# Mutations in a nanobody designed against an HMA domain-containing protein

The target was an HMA domain-containing protein from Cytophagales.

Target sequence: MHIGTHALDILVFKTSVHSPSDVVRLEDLLETDDRILRWNVDLEDVDKVLRIVSNTLTAPDVIRLLGAKGFTCEELPD

Starting nanobody, numbered sequentially along the chain: DVQLVESGGGLVQPGGSLRLSCAASESIADFYLMAWYRQGPGEQRELVAVILLNGLTDYADSVKGRFTISRDNAKNMVYLLMSNLRPEDTAVYYCNRGWRKPWGQGTQVTVSS

A model of the two together, with the target as the first chain:
């Protein structure tokens, strides 16, 4: 079965992820969701920028996902 | 799948030191984090120390100043240097790249006189 090609989206967020211990909790959350193809978080950025690669998730989906674990999450504009 | 094997545990007197080792079956160079966890008798598994790919570390309050996590990406090894050990550090210690199942067998650390 041929599945149509979707462009990979890079979703970018400001987050409340602050410490390496927060990253462990984040990893647990993100690695259990197979819609997330790749991710990273930049703790050196003042905004604690989370980048997510997906072809199916939307920014509201990610905001809801992080919010359920107590993280604040706000989409960053282009 | 990456296999992680813990070693270096043993029986040690209070105030003593041990170095735990975690050997990975594959390269860890791209693993965003590696961590050590421990589980004492009748207790839940808890995060002890974490090291990120960029070198940042964090520790449980109960071990700050006594434990040091490090990683050697070239050897695919993660270490936990434990100093000034106390009886309450007695636990099975596990390494992992997060809270991923399955867990390894762990390595027993027993701090007793």
């Amino acid at each position: 079965m041929h599945i149509g090609t979707h462009a990979l989206d890079i979703l970018v967020f400001k987050t409340s992820v602050h410490s390496p211990s927060d990253v462990v909790r984040l990893e647990d959350l993100l690695e259990t969701d197979d819609r997330i193809l790749r991710w990273n978080v930049d703790l050196e950025d003042v905004d604690k920028v989370l980048r997510i690669v997906s072809n199916t998730l939307t920014a509201p989906d990610v905001i809801r996902l992080l919010g359920a674990k107590g993280f604040t999450c706000e989409e960053l504009p282009d | 799948d990456v296999q992680l094997v813990e070693s270096g545990g043993g029986l040690v007197q209070p105030g003593g030191s041990l170095r735990l080792s975690c050997a990975a079956s594959e390269s860890i160079a791209d693993f965003y984090l590696m961590a050590w966890y421990r589980q004492g008798p009748g207790e839940q598994r808890e995060l002890v120390a974490v090291i990120l790919l960029n070198g940042l570390t964090d520790y449980a309050d109960s071990v700050k100043g006594r434990f040091t996590i490090s990683r050697d990406n070239a050897k695919n090894m993660v270490y936990l240097l434990m100093s000034n050990l106390r009886p309450e550090d007695t636990a099975v210690y596990y390494c992992n790249r997060g809270w991923r199942k399955p867990w390894g067998q762990g390595t027993q650390v027993t701090v007793s006189s």

All structures and effects on binding were computed, not measured.

## Trial 1: L53N, G98Y and R100S

Combining L53N in CDR2 with G98Y and R100S in CDR3 reduced predicted binding, and the starting design remained the parent sequence. Binder R100 had formed salt bridges with target E27 and E31, whereas G98 only grazed E27 and L53 had no stable contact. The variant could not be placed reliably, leaving the cause unresolved.

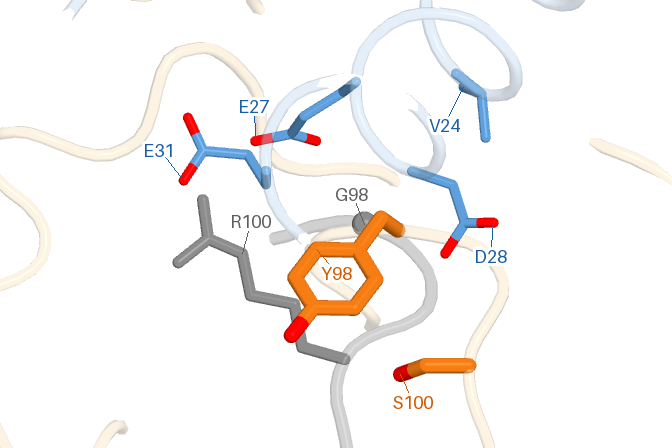
G98Y and R100S near target V24, E27, D28 and E31, with old side chains gray, new ones orange and target residues blue. Here and below, any dashes link polar atoms that lie close in one sampled model; the text follows the consensus of the predictions, so the two can differ.

## Trial 2: Y32M and W99P

Predicted affinity rose with Y32M in CDR1 and W99P in CDR3, and both were carried forward. Methionine retained tyrosine's contacts with target V23 and W39 and added N40, but lost V41, including a backbone hydrogen bond. Proline kept target D28 and reached V24, while binder R100 moved its salt bridging from target E27 and E31 to D28. The smaller side chains may have fitted this surface more closely, although their contributions were not separated.

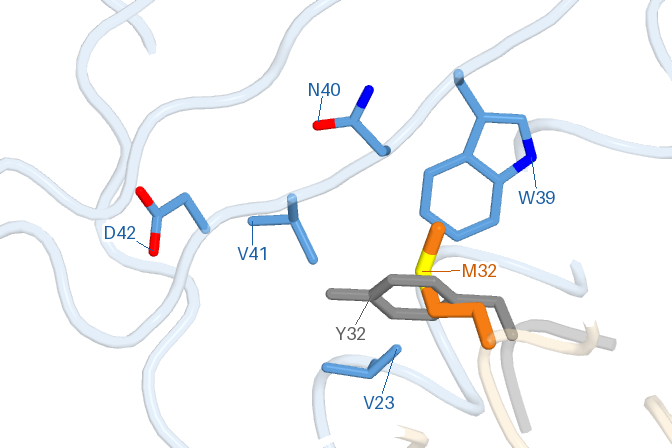
Y32M beside target V23, W39, N40 and V41.

## Trial 3: L33I and L52Y

L33I in CDR1 and L52Y in CDR2 gave a far poorer predicted binder and were discarded. The leucines had together covered target P20, V23, V24 and E27. No dependable pose emerged for the variant; this largely nonpolar helical surface may not have accommodated a β-branched side chain, a bulky ring or both.

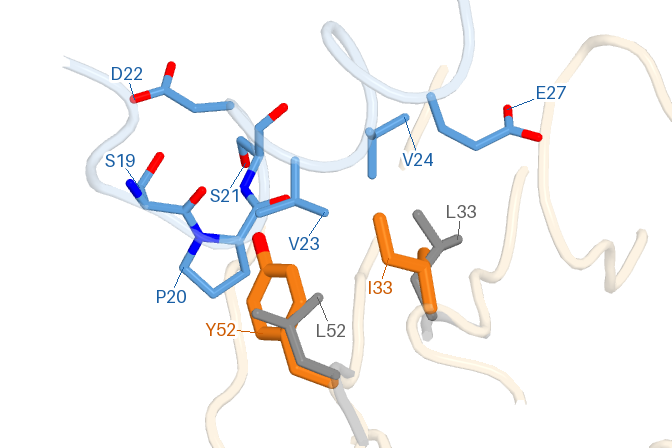
L33I and L52Y, overlaid on the parent pose, near target P20, V23, V24 and E27.

## Trial 4: G98Y

G98Y alone was predicted to weaken binding greatly, so the parent sequence was retained. Glycine had made only marginal contact with target E27, and the variant's placement was uncertain. A large ring may have been hard to accommodate in this version of CDR3.

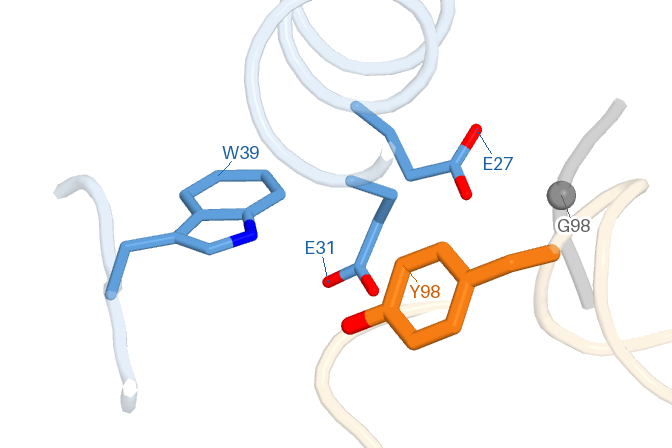
G98Y with target E27, E31 and W39.

## Trial 5: M32Y and P99N

The modelled interaction became weaker with M32Y and P99N, and neither was kept. The restored tyrosine contacted target N40 but not V23 or W39. Asparagine hydrogen-bonded to target D28 but lost V24, and binder R100 switched its salt bridge from target D28 to E27. The new hydrogen bond apparently did not compensate for the lost nonpolar contacts.

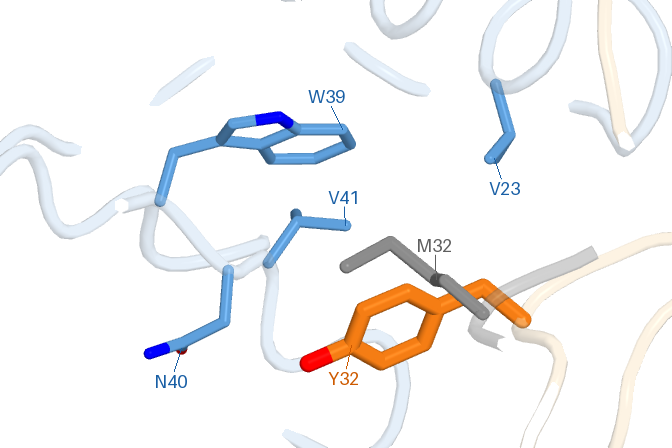
M32Y beside target V23, W39, N40 and V41.

## Trial 6: M32V

M32V left predicted binding essentially unchanged and was not adopted. The shorter valine still met target W39 but no longer reached V23 or N40. Elsewhere, binder L56 gained target L43, and binder R100 lost target E31. Position 32 thus appeared to tolerate a smaller aliphatic residue.

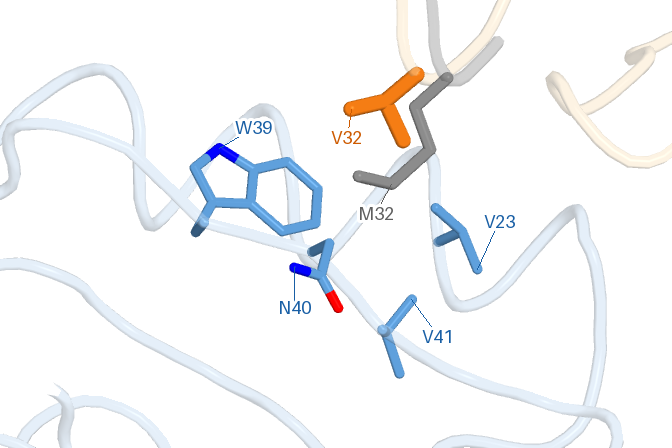
M32V beside target V23, W39, N40 and V41.

## Trial 7: R97E and P99A

Predicted affinity fell with the CDR3 mutations R97E and P99A, which were dropped. Alanine lost proline's packing against target V24 and D28. Binder residue 97 only skimmed target E27 before and after, but its new negative charge may have been unfavorable near this acidic helix.

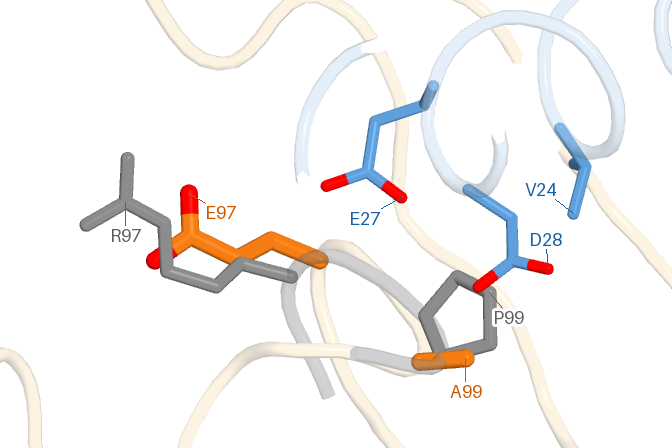
R97E and P99A near target V24, E27 and D28.

## Trial 8: D58W and R100Q

D58W in CDR2 and R100Q made little difference to predicted binding, and the parent sequence stood. Tryptophan lay against target P20 and S21 without aspartate's hydrogen bond to S21. Glutamine replaced the salt bridge to target D28 with a backbone hydrogen bond, while binder R97 gained salt bridges to target E27 and E31. Gains and losses may have cancelled.

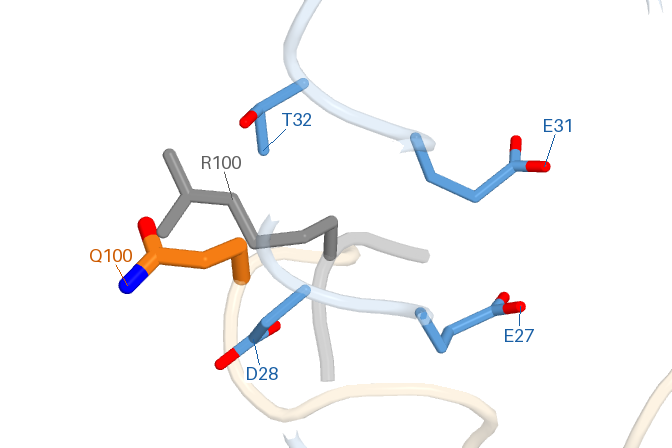
R100Q with target E27, D28, E31 and T32.

## Trial 9: M32L, L56K and T57I

M32L, together with L56K and T57I in CDR2, improved predicted binding, and all three entered the parent sequence. Leucine kept target V23 and W39 and exchanged N40 for V41 and L43; binder L52 and N54 also gained target L43. K56 lay near the like charge of target K48, and binder residue 57 remained peripheral to target P20. Broader hydrophobic packing was a plausible explanation, though no mutation was isolated.

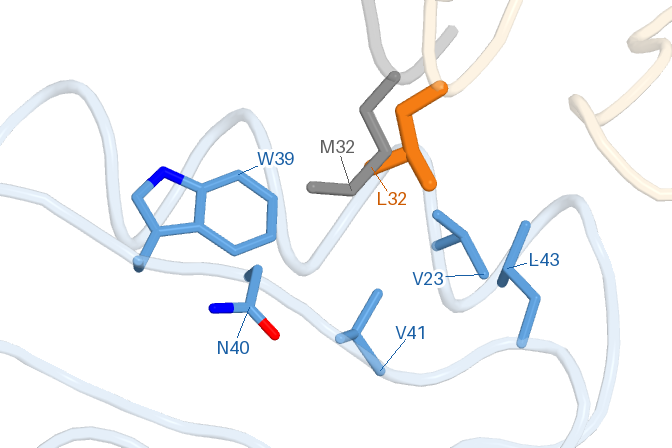
M32L among target V23, W39, N40, V41 and L43.

## Trial 10: G98Y

On the updated parent sequence, G98Y sharply reduced predicted binding and was rejected. Tyrosine contacted target E27, D28, E31 and T32, and binder R97 gained a salt bridge to E27. However, binder P99 lost target V24, and binder R100 lost target E31. The added contacts did not explain the decline, although Y98 and R100 may have competed for the same stretch of helix.

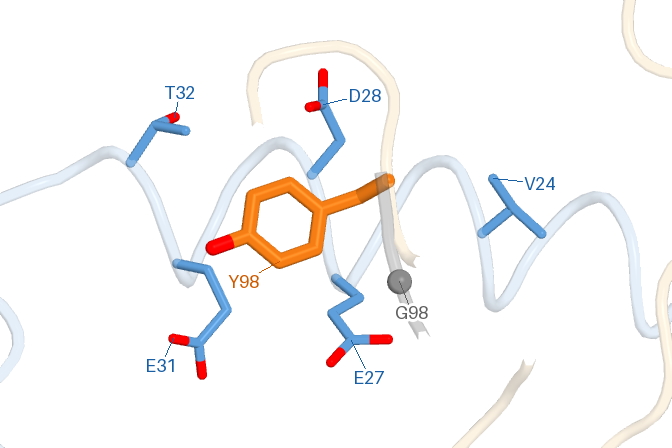
G98Y with target V24, E27, D28, E31 and T32.

## Trial 11: R100S

R100S produced a better predicted binder and was carried forward. Arginine had contacted target D28, E31 and T32, with a salt bridge to D28; serine instead hydrogen-bonded to E27. Binder L33 gained contact with target E27 and binder N54 a hydrogen bond to target E44, while binder K101 lost its salt bridge to E27. A small polar residue may have let the wider interface settle, outweighing the lost charge pairs.

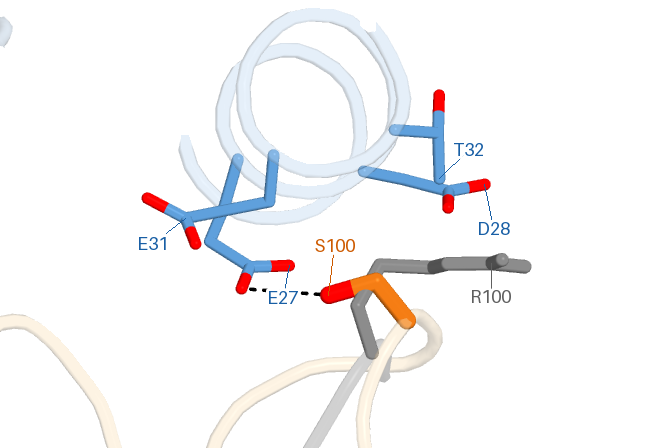
R100S with target E27, D28, E31 and T32.

## Trial 12: G98Y

With S100 in the binder, G98Y left predicted affinity about the same and was not retained. Tyrosine lay along target E27, D28 and E31, binder R97 paired with E27, and S100 moved its hydrogen bonding to D28. Binder L32 and P99 lost target V41 and V24, respectively. Only residue 100 differed from the trial 10 variant, suggesting that arginine there had made the tyrosine costly.

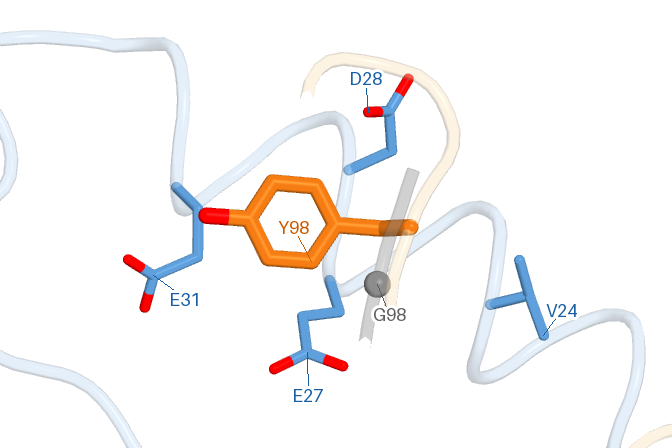
G98Y near target V24, E27, D28 and E31.

## Trial 13: S100I

S100I was predicted to weaken binding, and serine was kept. Isoleucine rested against target E31 but lost the hydrogen bond to E27. A branched hydrocarbon was probably a poorer partner for these carboxylates than a small hydroxyl-bearing side chain.

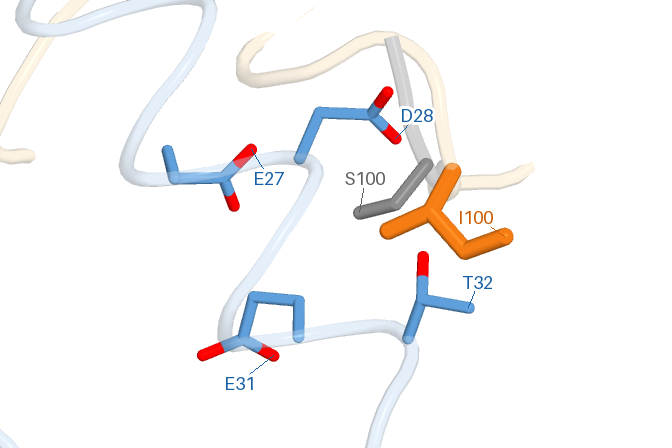
S100I with target E27, D28, E31 and T32.

## Trial 14: G98Y and K101Y

Pairing G98Y with K101Y in CDR3 strengthened the modelled interaction, and this variant became the parent sequence. As in trial 12, Y98 covered target E27, D28 and E31, binder R97 formed a salt bridge with E27, and binder S100 bonded to D28. Residue 101 gave up its salt bridge to target E31 and made no lasting contact as tyrosine. Comparison with trial 12 attributed the gain to K101Y in this background, but the contacts did not explain it.

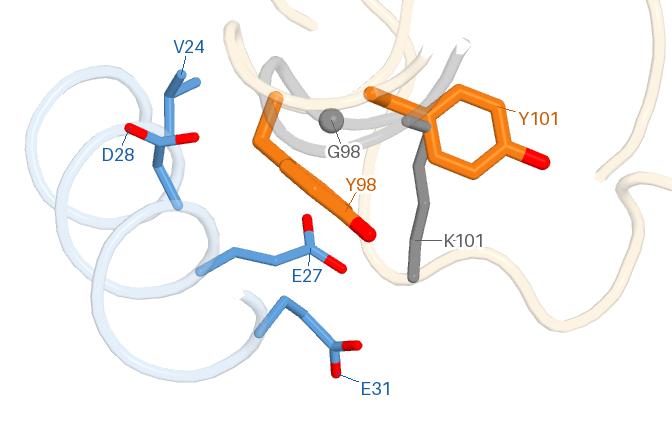
G98Y and K101Y with target V24, E27, D28 and E31.

## Trial 15: N54Q and D58M

Predicted affinity fell steeply with the CDR2 mutations N54Q and D58M, and both were discarded. N54 had contacted target L43 and hydrogen-bonded to E44, while D58 had rested on target P20. The longer replacements may have fitted poorly, but the variant had no reliable pose from which to judge.

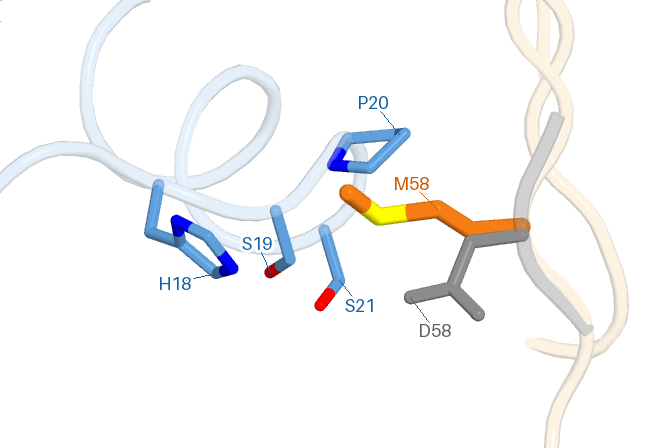
D58M, overlaid on the parent pose, near target H18, S19, P20 and S21.

## Trial 16: L33G

L33G greatly reduced predicted binding and was not kept. Leucine had covered target V23 and V24, and no convincing complex was obtained without it. Glycine probably removed a central hydrophobic contact and may also have loosened CDR1.

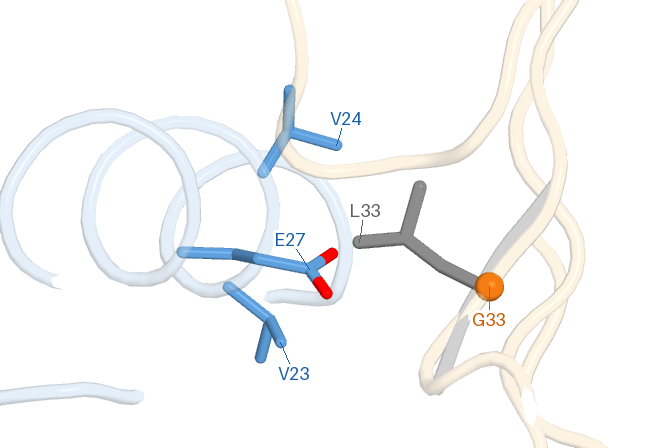
L33G, overlaid on the parent pose, near target V23, V24 and E27.

## Trial 17: R97H and Y98R

R97H with Y98R yielded a much poorer predicted binder, leaving the parent sequence in place. Histidine lost the salt bridge to target E27, and R98 kept only target E31 among tyrosine's partners. Binder P99 regained target V24, apparently too little to offset the reduced contact with the acidic patch.

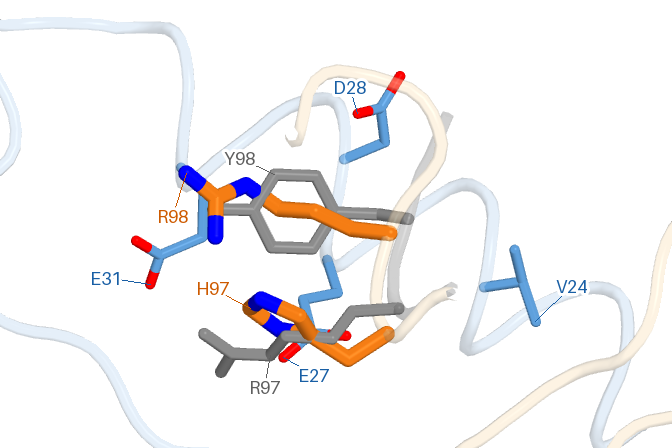
R97H and Y98R near target V24, E27, D28 and E31.

## Trial 18: Y98W and P99K

The modelled interaction became far weaker with Y98W and P99K, which were rejected. Tryptophan preserved the contacts with target E27, D28 and E31, but lysine scarcely reached D28 despite its complementary charge. Binder R97 lost its salt bridge, and framework L47 and CDR2 N54 lost packing against target S21 and L43, respectively. A larger ring or the loss of proline's rigidity may have shifted the binder.

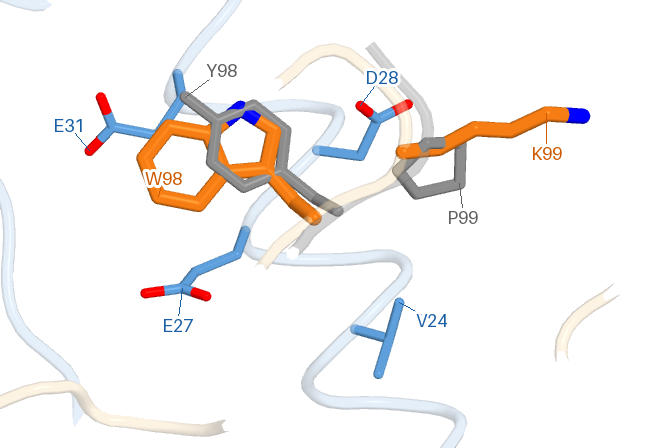
Y98W and P99K near target V24, E27, D28 and E31.

## Trial 19: Y98R and S100H

Y98R and S100H were predicted to weaken binding severely and were not adopted. Arginine retained tyrosine's partners and added a salt bridge to target E27. Histidine kept the hydrogen bonds to target D28 and added packing against D28 and T32. These seemingly favorable contacts did not account for the result.

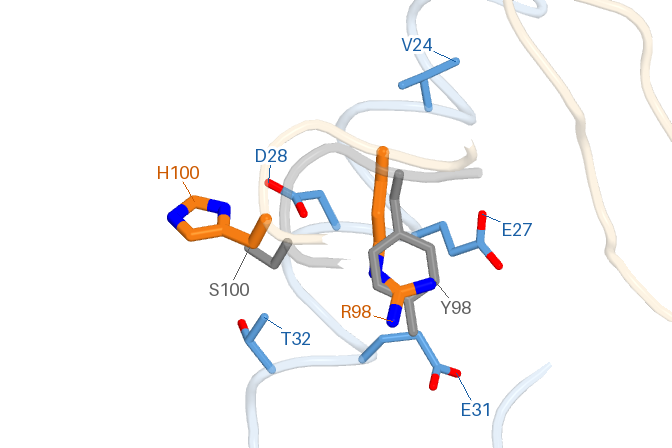
Y98R and S100H with target V24, E27, D28, E31 and T32.

## Final design and target preferences

The best design came from trial 14 and was a far better predicted binder than the start, with a confidently modelled interface. It carried Y32L, L56K, T57I, G98Y, W99P, R100S and K101Y.

Final sequence: DVQLVESGGGLVQPGGSLRLSCAASESIADFLLMAWYRQGPGEQRELVAVILLNGKIDYADSVKGRFTISRDNAKNMVYLLMSNLRPEDTAVYYCNRYPSYPWGQGTQVTVSS

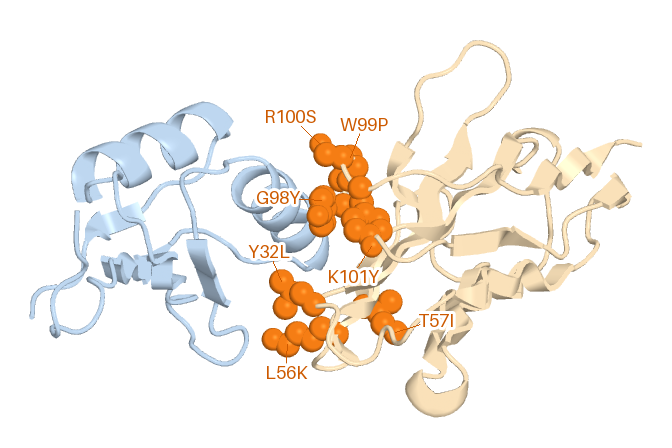
The final complex, with the target pale blue, the binder pale orange and side chains differing from the start as orange spheres.

The predictions favored aliphatic side chains over the target's nonpolar surface of P20, V23, V24, W39 and L43. Binder L32, L33, V50 and L52 supplied them, with binder N54 hydrogen-bonding to target E44 alongside. At the acidic patch of target E27, D28 and E31, the favored CDR3 combined a salt bridge from R97, a ring at Y98, a compact P99 and a small polar S100. Y98 was tolerated only once S100 was in the parent sequence, and joined an improvement only with Y101.

The predictions argued against removing the binder's L33 side chain, placing isoleucine at 100, or combining Y98 with R100. Replacements of binder L52, N54, R97, Y98 or P99 also fared poorly, although each was tested only alongside another mutation. Adding positive charge was no dependable route to higher predicted affinity, even against this acidic helix.